Fitting an antibody to an acidic face of a MazG-like protein

Charged side chains are comfortable in water, and a binder that covers them has to offer something in return. The site on this target, a MazG-like nucleotide pyrophosphohydrolase family protein, poses that problem repeatedly. Its helices and neighboring loop are rich in glutamates, mixed with arginines and hydrophobic patches. All structures and binding changes here are computational predictions, not observations.

The target sequence: MAVRPTEKWRHDADVLWRRPEPLLELIDEAFGAFEGEVAGLGEDPDDEKVFDVIRRVVVELNVLDQEHGAAFDEVDRADLCAYIEEVLTEHGIDLPALAERRGIKPSEITDEWREW

The starting antibody Fv: VH: EVQLQESGPSLVKPSQTLSLTCSVTGDSISGNQLSWIRKFPGNKLEYMGYILKKGYALYHPSLKSRISITRDTSKNQHYLQLSSVTTEDTATYYCANLARGYWGEGTLVTVSA VL: DIVLTQSPATLSVTPGDSVSLSCRASQSVGSRLHWYQQKSHESPRLLIKYAKYLESGIPSRFSGSGSGTDFTLSINSVETEDFGMYFCQQTPGDDYTFGGGTKLEIK

Predicted structure:
């Protein structure tokens, strides 16, 4: 079961001063919307619908990062990307196959839109 | 301080392409996402689309077939093109940085024969 | 295809009254609902993000509440500078829509 990066971050004192609770709440809202959209994809969704869901959460994180002055460091970005991938995989999305059809690596499923 | 200023023609004929420029001072456009929004007579607002820091544009689905948002980072400018305009495209057009809360003053464009 | 319906279309009040403006979404938007004010001849001004977070510089008489499909903007003790148009907006990533607006006018 995927664990949101915000749960980890709330327990890490070295991170809390950079990401105050209001920001963490907004990230949780973005992930809640993402999780709901992934659960709503149904069985065997069109590739473009999967990428639309990915794009929406990535773009919302762009906005949150910009509002808070580049809030995410390299470890945070890895955590966010890994979480997105994990949620998709848990709901039956075959990321290697999806990525191959798109001509990208599985680790690049967020890259087209990600600005954090 | 950061300023956004829209410019372009105030009158466009039906079927032509509406072209607007957003000039940004006080900040670099390569570090920011910028949006285009329009306000119709009757005070309705419509979000049109925006351009990512990477230069990729994302459009509202209702406009996707006739809208183009581009930029020139060397001039620190964003551009809106809306093709095949009709009188229904008469509106005040704004560029904005929604994340930072900065809006231009808006420019009224009238589409009339 | 999310439609935001604002009510009432016009709200006439006396300065000092407290008021509530409604925004209803055709399907759930979680808390991803924002409120803007626009006065005549001015650009829109963001008041509240994510249903409840007051923007910097916005007076504390403004507050927001709701989630899912039903949202409320409240103004405690309306001041003369508060008259104008109020819009709700939803943002599921890159699919933004605005409500039709509520005009707050002097009685």
């Amino acid at each position: 079961m995927a664990v949101r990066p915000t749960e980890k971050w709330r327990h890490d004192a070295d991170v809390l001063w950079r990401r105050p609770e209001p920001l963490l709440e907004l990230i949780d809202e973005a992930f809640g919307a993402f999780e709901g959209e992934v659960a709503g994809l149904g069985e065997d969704p069109d590739d473009e619908k999967v990428f639309d869901v990915i794009r929406r959460v990535v773009v919302e994180l762009n906005v949150l990062d910009q509002e808070h002055g580049a809030a995410f460091d390299e470890v945070d970005r890895a955590d966010l990307c890994a979480y997105i991938e994990e949620v998709l995989t848990e709901h039956g999305i075959d990321l290697p196959a999806l990525a191959e059809r798109r001509g990208i690596k599985p680790s690049e499923i967020t890259d087209e839109w990600r600005e954090w | 301080e950061v300023q956004l200023q829209e410019s372009g023609p105030s009158l466009v004929k039906p079927s032509q392409t509406l072209s607007l420029t957003c000039s940004v001072t006080g900040d670099s456009i390569s570090g920011n996402q910028l949006s285009w929004i329009r306000k119709f007579p009757g005070n309705k607002l419509e979000y049109m689309g925006y351009i990512l820091k990477k230069g990729y544009a994302l459009y509202h689905p209702s406009l996707k077939s006739r809208i183009s948002i581009t930029r020139d980072t060397s001039k620190n400018q964003h551009y809106l093109q809306l093709s095949s305009v009709t009188t229904e495209d008469t509106a005040t057009y704004y560029c904005a940085n929604l994340a930072r809360g900065y809006w231009g003053e808006g420019t009224l464009v009238t589409v009339s024969a | 295809d999310i439609v935001l319906t604002q009510s009432p279309a016009t709200l006439s009040v006396t300065p000092g009254d407290s008021v509530s403006l409604s925004c209803r979404a055709s399907q759930s938007v979680g808390s991803r609902l924002h409120w803007y004010q626009q006065k005549s001849h001015e650009s829109p001004r963001l008041l509240i993000k994510y249903a409840k977070y007051l923007e910097s510089g916005i007076p504390s008489r403004f507050s927001g509440s709701g989630s899912g499909t039903d949202f409320t903007l409240s103004i405690n003790s309306v001041e003369t500078e508060d008259f104008g148009m109020y819009f709700c907006q939803q943002t599921p990533g890159d699919d933004y829509t605005f409500g039709g607006g509520t005009k707050l006018e002097i009685k």

Numbering runs sequentially along each chain, without an antibody numbering scheme. Each design is compared with its parent, the best design so far.

Should heavy-chain L52H + light-chain G93W go into an affinity-maturation round? No; predicted binding suffers. In the parent, heavy-chain Leu52 in CDR-H2 rests against the target's Trp113 and Glu115, while light-chain Gly93 in CDR-L3 skims target Arg56 and Val59. The variant has no reliable pose. Histidine may be too polar for its spot, or tryptophan too big.

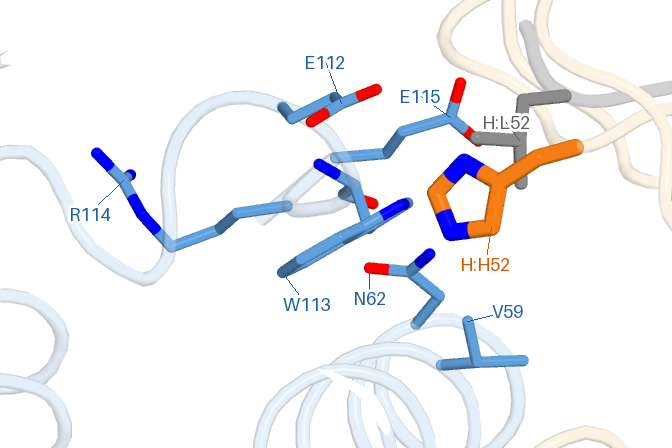
Heavy-chain L52H near target Val59, Trp113 and Glu115, overlaid on the parent's pose, with the old side chain gray, the new one orange and target residues blue. Each close-up shows one of several predicted models, with close polar atoms joined by dashes; some don't hold up in repeat predictions, and the text doesn't count them.

Could heavy-chain L52I + light-chain Y96F cost the binder some grip? Yes, the modelled grip loosens. Both swaps are conservative: isoleucine moves a branch beside target Trp113, and phenylalanine removes a hydroxyl from a CDR-L3 residue that only grazes target Val63. Without a dependable pose, the cause stays unclear.

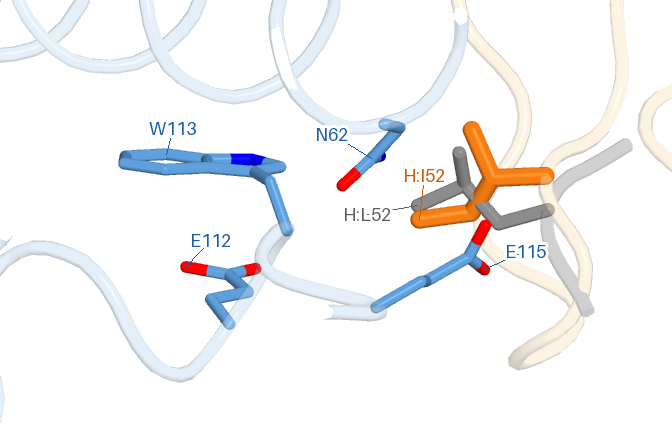
Heavy-chain L52I with target Asn62, Trp113 and Glu115.

Does heavy-chain N97S + light-chain Y53W outperform the parent? No; predicted binding is on par, so the parent stays. Heavy-chain Asn97 in CDR-H3 has little contact with target Gln66, but light-chain Tyr53 in CDR-L2 hydrogen-bonds to target Glu25. The new pose is too uncertain to say whether tryptophan replaces that bond.

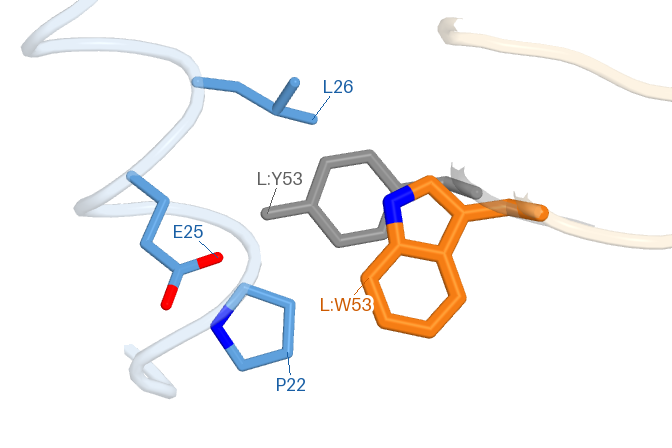
Light-chain Y53W with target Pro22, Glu25 and Leu26.

How does light-chain Y50R + G93K look for binding? Poor; it is predicted to deteriorate. Positive charges might seem natural against an acidic target, but light-chain Tyr50 in CDR-L2 lies on the target's hydrophobic Leu26 and Leu64, and light-chain position 93 is near target Arg56. No trustworthy pose emerges, though both charges plausibly land in unsuitable surroundings.

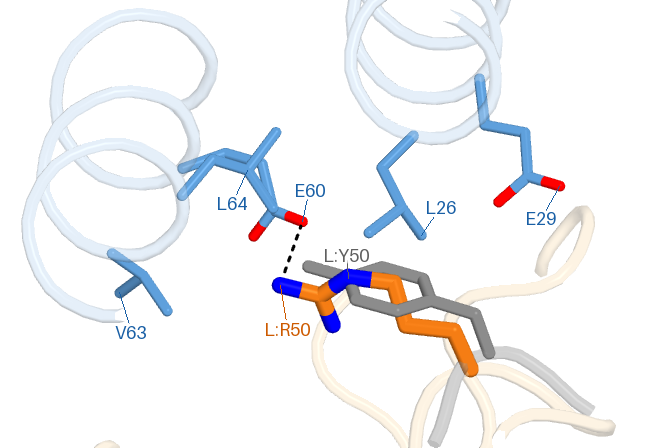
Light-chain Y50R with target Leu26, Glu60 and Leu64.

How do heavy-chain Q33K + L52K affect the favorability of binding? It goes down in the model. Heavy-chain Gln33 in CDR-H1 lightly touches target Asn62, Val63, Gln66 and Glu115. Both lysines could be near that glutamate, but the pose is unresolved, and any attraction may fail to repay the loss of leucine's packing on target Trp113.

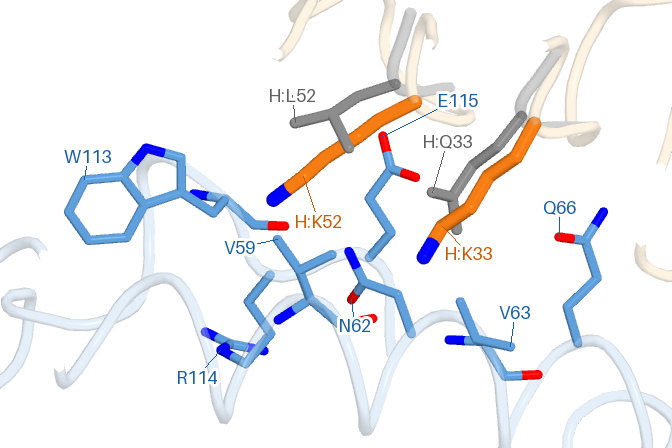
Heavy-chain Q33K + L52K overlaid on the parent's pose, with target Val63, Trp113 and Glu115.

Should heavy-chain G31L + Q33M go forward? Yes; predicted binding improves, and this becomes the parent. In CDR-H1, Leu31 only brushes target Gln66, as glycine did, while Met33 turns glutamine's glancing contacts into packing on target Asn62 and Val63. A flexible, nonpolar side chain seems to suit that surface, although neither swap is tested alone.

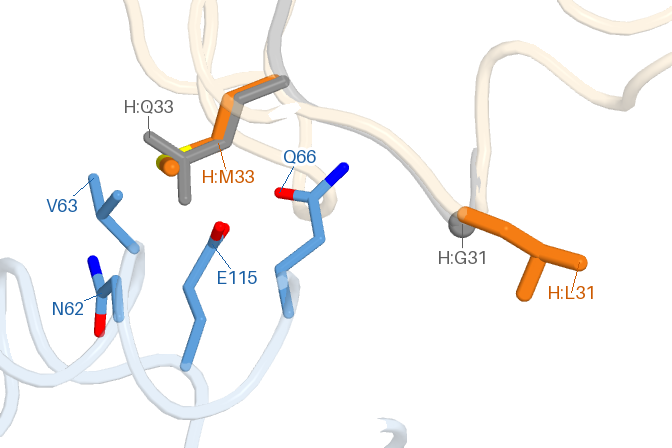
Heavy-chain G31L + Q33M with target Asn62, Val63 and Gln66.

Could heavy-chain L52R + light-chain Y96F weaken the grip? Yes, the predicted loss is large. A long, charged side chain replaces the leucine beside target Trp113, and the light-chain hydroxyl near target Val63 goes again. The model cannot place the binder with confidence. Arginine may fit poorly here, but the phenylalanine could share the blame.

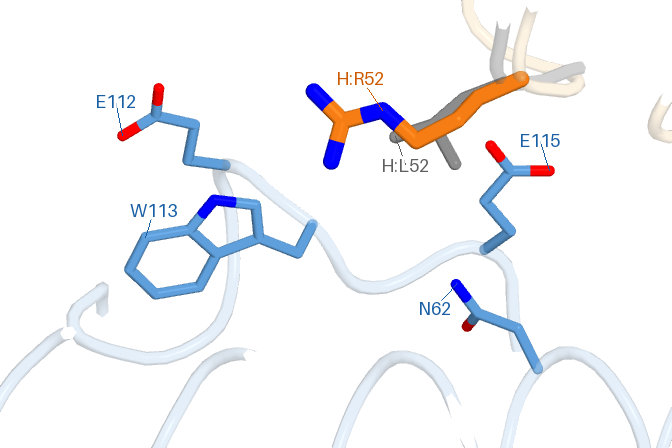
Heavy-chain L52R with target Glu112, Trp113 and Glu115.

Does heavy-chain N97S + light-chain D94Q beat the parent? No; computed binding is about level, and neither swap is kept. In CDR-L3, glutamine still leans on target Arg55 but lacks aspartate's salt bridge. Heavy-chain Ser97 loses steady contact with the target, while the backbone of heavy-chain Leu31 gains a hydrogen bond to target Gln66. That gain may offset the lost bridge.

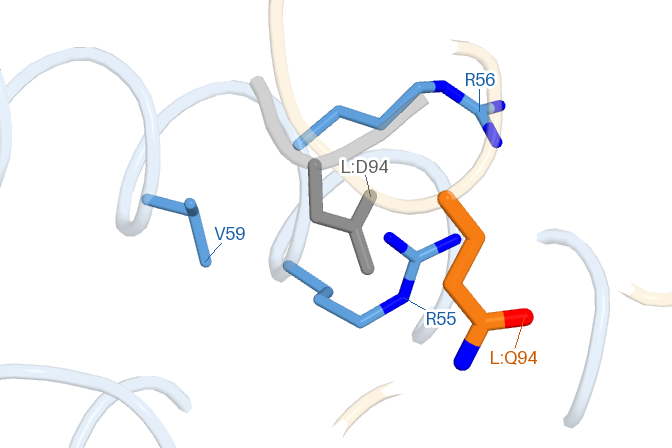
Light-chain D94Q with target Arg55, Arg56 and Val59.

How does heavy-chain A99R + light-chain S31R look? Very poor; predicted binding falls sharply. Heavy-chain Ala99 in CDR-H3 sits against target Gln66, and light-chain Ser31 in CDR-L1 hydrogen-bonds to target Glu29 through both backbone and side chain. The variant's pose is unreliable, but arginines may simply crowd places where small residues already reach the target.

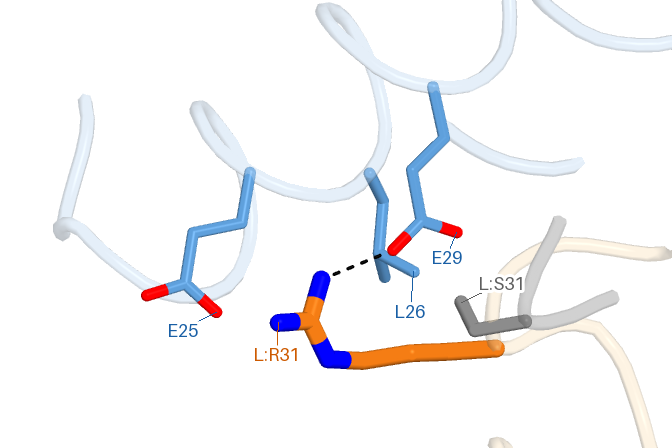
Light-chain S31R with target Glu25, Leu26 and Glu29.

What do heavy-chain L52Y + light-chain D94Y do to the favorability of binding? It drops steeply in the prediction. One ring replaces the leucine against target Trp113, and the other removes the salt bridge to target Arg55. No credible pose is found. Since glutamine appears tolerable at light-chain position 94, bulk at either site is a likelier explanation than lost charge alone.

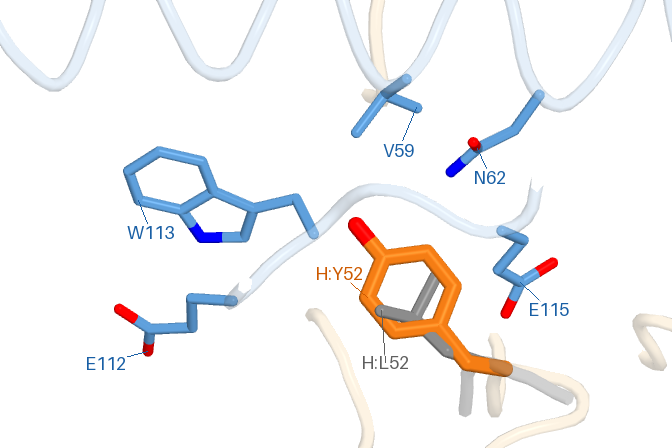
Heavy-chain L52Y with target Val59, Trp113 and Glu115.

Should heavy-chain L58F + light-chain G93V be carried forward? Yes; predicted binding rises greatly, making this the new parent. Light-chain Val93 packs against target Val59 and Glu60, which glycine hardly reached. A compact hydrophobe may fill space that suits neither tryptophan nor lysine. Heavy-chain Phe58 in CDR-H2, by contrast, gives up leucine's packing on target Arg55 and Trp113, only grazing the arginine.

Neighboring contacts shift too. Heavy-chain Tyr50 and Tyr56 gain hydrogen bonds to target Arg55, and heavy-chain Leu52 trades target Glu115 for Val59. Heavy-chain Asn32 loses its bond to target Gln66, and heavy-chain Met33 leaves target Asn62. The gain belongs to the two swaps together.

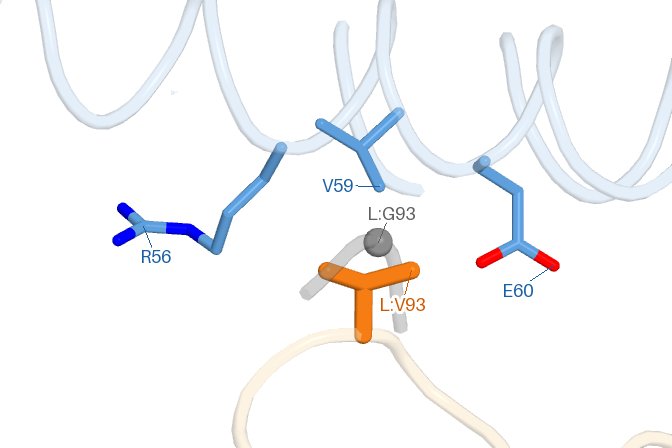
Light-chain G93V with target Arg56, Val59 and Glu60.

Could light-chain Y50L + Y53L cost some grip? Yes, the modelled hold weakens. In this parent, light-chain Tyr50 covers target Leu26, Leu64 and Glu67 and hydrogen-bonds to the glutamate; leucine keeps only Leu26. Light-chain Tyr53 contacts target Pro22 and bonds to Glu25, whereas its replacement makes no lasting contact. Leucine apparently lacks the reach and polar tip this mixed surface rewards.

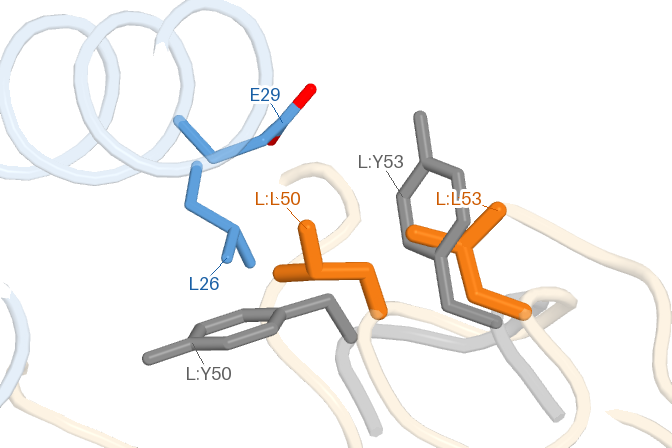
Light-chain Y50L + Y53L with target Leu26 and Glu29, the parent overlaid on the new pose.

Does heavy-chain Y56M + light-chain Y50N outperform the parent? No; it is predicted to underperform. Light-chain Asn50 keeps contact with target Leu26 and the bond to Glu67, but loses packing on Leu64 and Glu67. Heavy-chain Met56 in CDR-H2 lies against target Glu112 and Trp113, abandoning tyrosine's packing and hydrogen bond with Arg55. Extra packing by heavy-chain Leu52 and Phe58 does not seem to compensate. Each replacement does only part of a tyrosine's job.

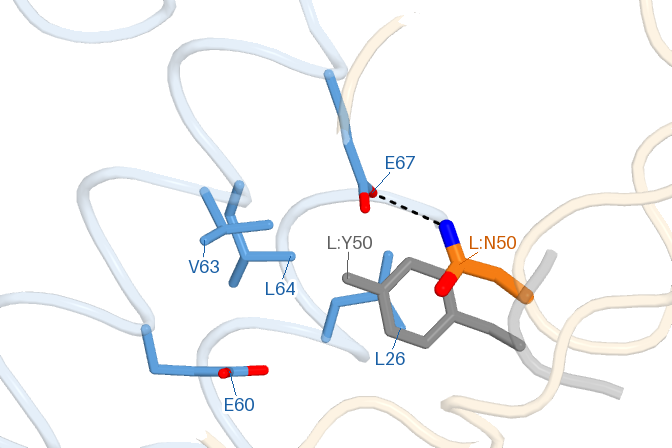
Light-chain Y50N with target Leu26, Leu64 and Glu67.

How does heavy-chain I29K + light-chain R32K look for binding? Promising; predicted binding improves, and this becomes the parent. In CDR-L1, Lys32 preserves arginine's salt bridge to target Glu60 and packs on that residue instead of Glu29. Heavy-chain position 29 in CDR-H1 makes no stable target contact before or after, though its new charge could suit an acidic partner at a distance. Elsewhere, heavy-chain Asn32 meets target Glu115, heavy-chain Asn97 bonds to target Gln66, and light-chain Val93 reaches target Arg56. These adjustments may explain the gain.

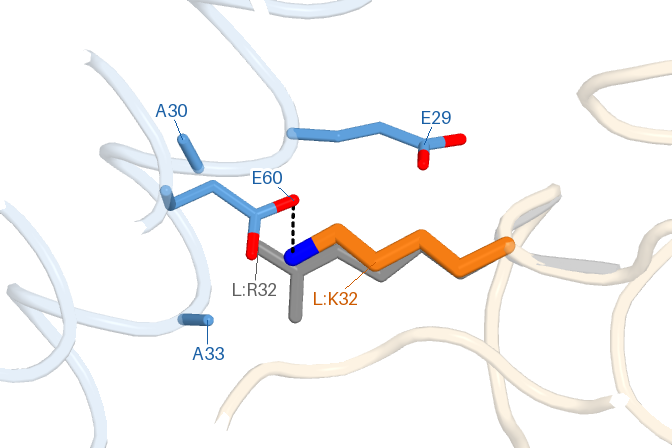
Light-chain R32K with target Glu29, Ala30 and Glu60.

How do light-chain G30K + D94K affect the favorability of binding? The model has it falling a long way. Light-chain Asp94 forms salt bridges with target Arg55 and Arg56 in this parent, and lysine replaces them with a positive charge beside Arg56. That repulsion is the likeliest cause. Light-chain Lys30 in CDR-L1 gets no more from target Glu29 than glycine did, light-chain Ser31 loses its backbone bond there, and contacts with target Glu115 shift from heavy-chain Lys54 to its neighbors.

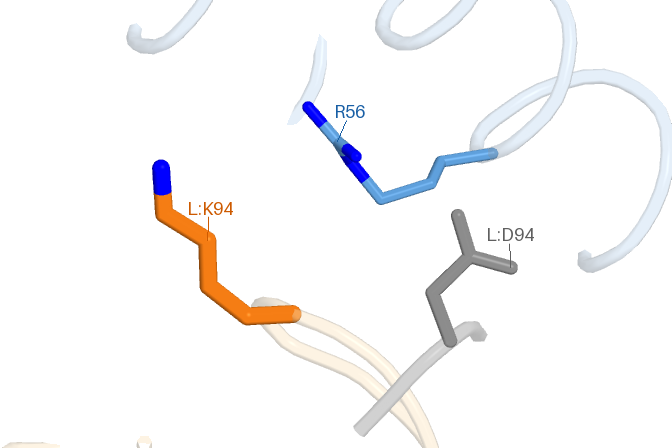
Light-chain D94K with target Arg56, the parent overlaid on the new pose.

Should heavy-chain F58Q + light-chain K49R go into affinity maturation? They are optional; predicted binding is about the same, and the parent stays. Light-chain Arg49, a framework residue, retains lysine's salt bridge to target Glu67 without its packing. Heavy-chain Gln58 skims target Arg55 as phenylalanine did, while heavy-chain Leu52 slips off target Val59. The ring seems dispensable, hinting that light-chain G93V mattered more in their earlier pairing.

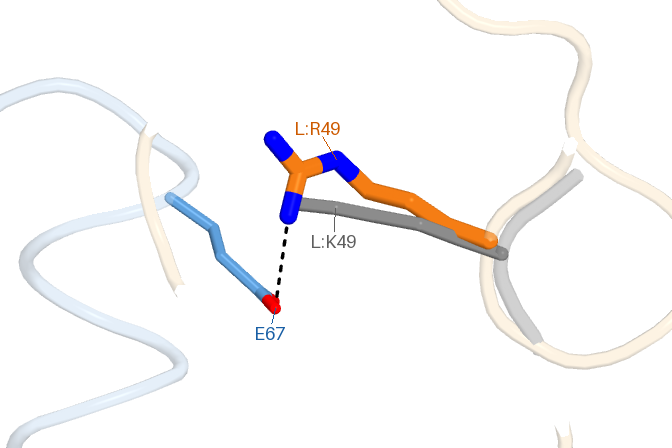
Light-chain K49R with target Glu67.

The best design overall carries heavy-chain I29K + G31L + Q33M + L58F and light-chain R32K + G93V. It is predicted to bind far better than the start, with a confidently modelled interface.

Its sequence: VH: EVQLQESGPSLVKPSQTLSLTCSVTGDSKSLNMLSWIRKFPGNKLEYMGYILKKGYAFYHPSLKSRISITRDTSKNQHYLQLSSVTTEDTATYYCANLARGYWGEGTLVTVSA VL: DIVLTQSPATLSVTPGDSVSLSCRASQSVGSKLHWYQQKSHESPRLLIKYAKYLESGIPSRFSGSGSGTDFTLSINSVETEDFGMYFCQQTPVDDYTFGGGTKLEIK

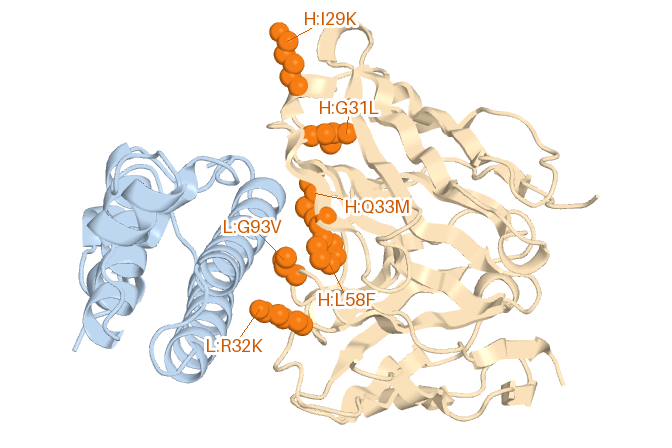
The final complex, with the target pale blue, the binder pale orange and side chains that differ from the start as orange spheres.

What does this target want? The predictions favor modest hydrophobic side chains around its Val59: valine at light-chain 93, methionine at heavy-chain 33, and leucine at heavy-chain 52, which also meets target Trp113. Every design replacing that leucine fares worse, though always with another swap present. Tyrosines suit places needing both packing and a hydrogen bond: light-chain 50 against target Leu26 and Glu67, and heavy-chain 50 and 56 around target Arg55.

Charges are favored where they have a matching partner: lysine at light-chain 32 for target Glu60, lysine or arginine at light-chain 49 for target Glu67, and aspartate at light-chain 94 for target Arg55 and Arg56. Hydrogen bonds complete the interface, from light-chain Ser31 to target Glu29, heavy-chain Asn97 to target Gln66, and heavy-chain Lys53 and Lys54 to the target's loop around Glu115.

The predictions argue against bulky replacements in tight spots, against trimming the contact tyrosines, and against adding positive charge just because the target is acidic, especially beside its arginines.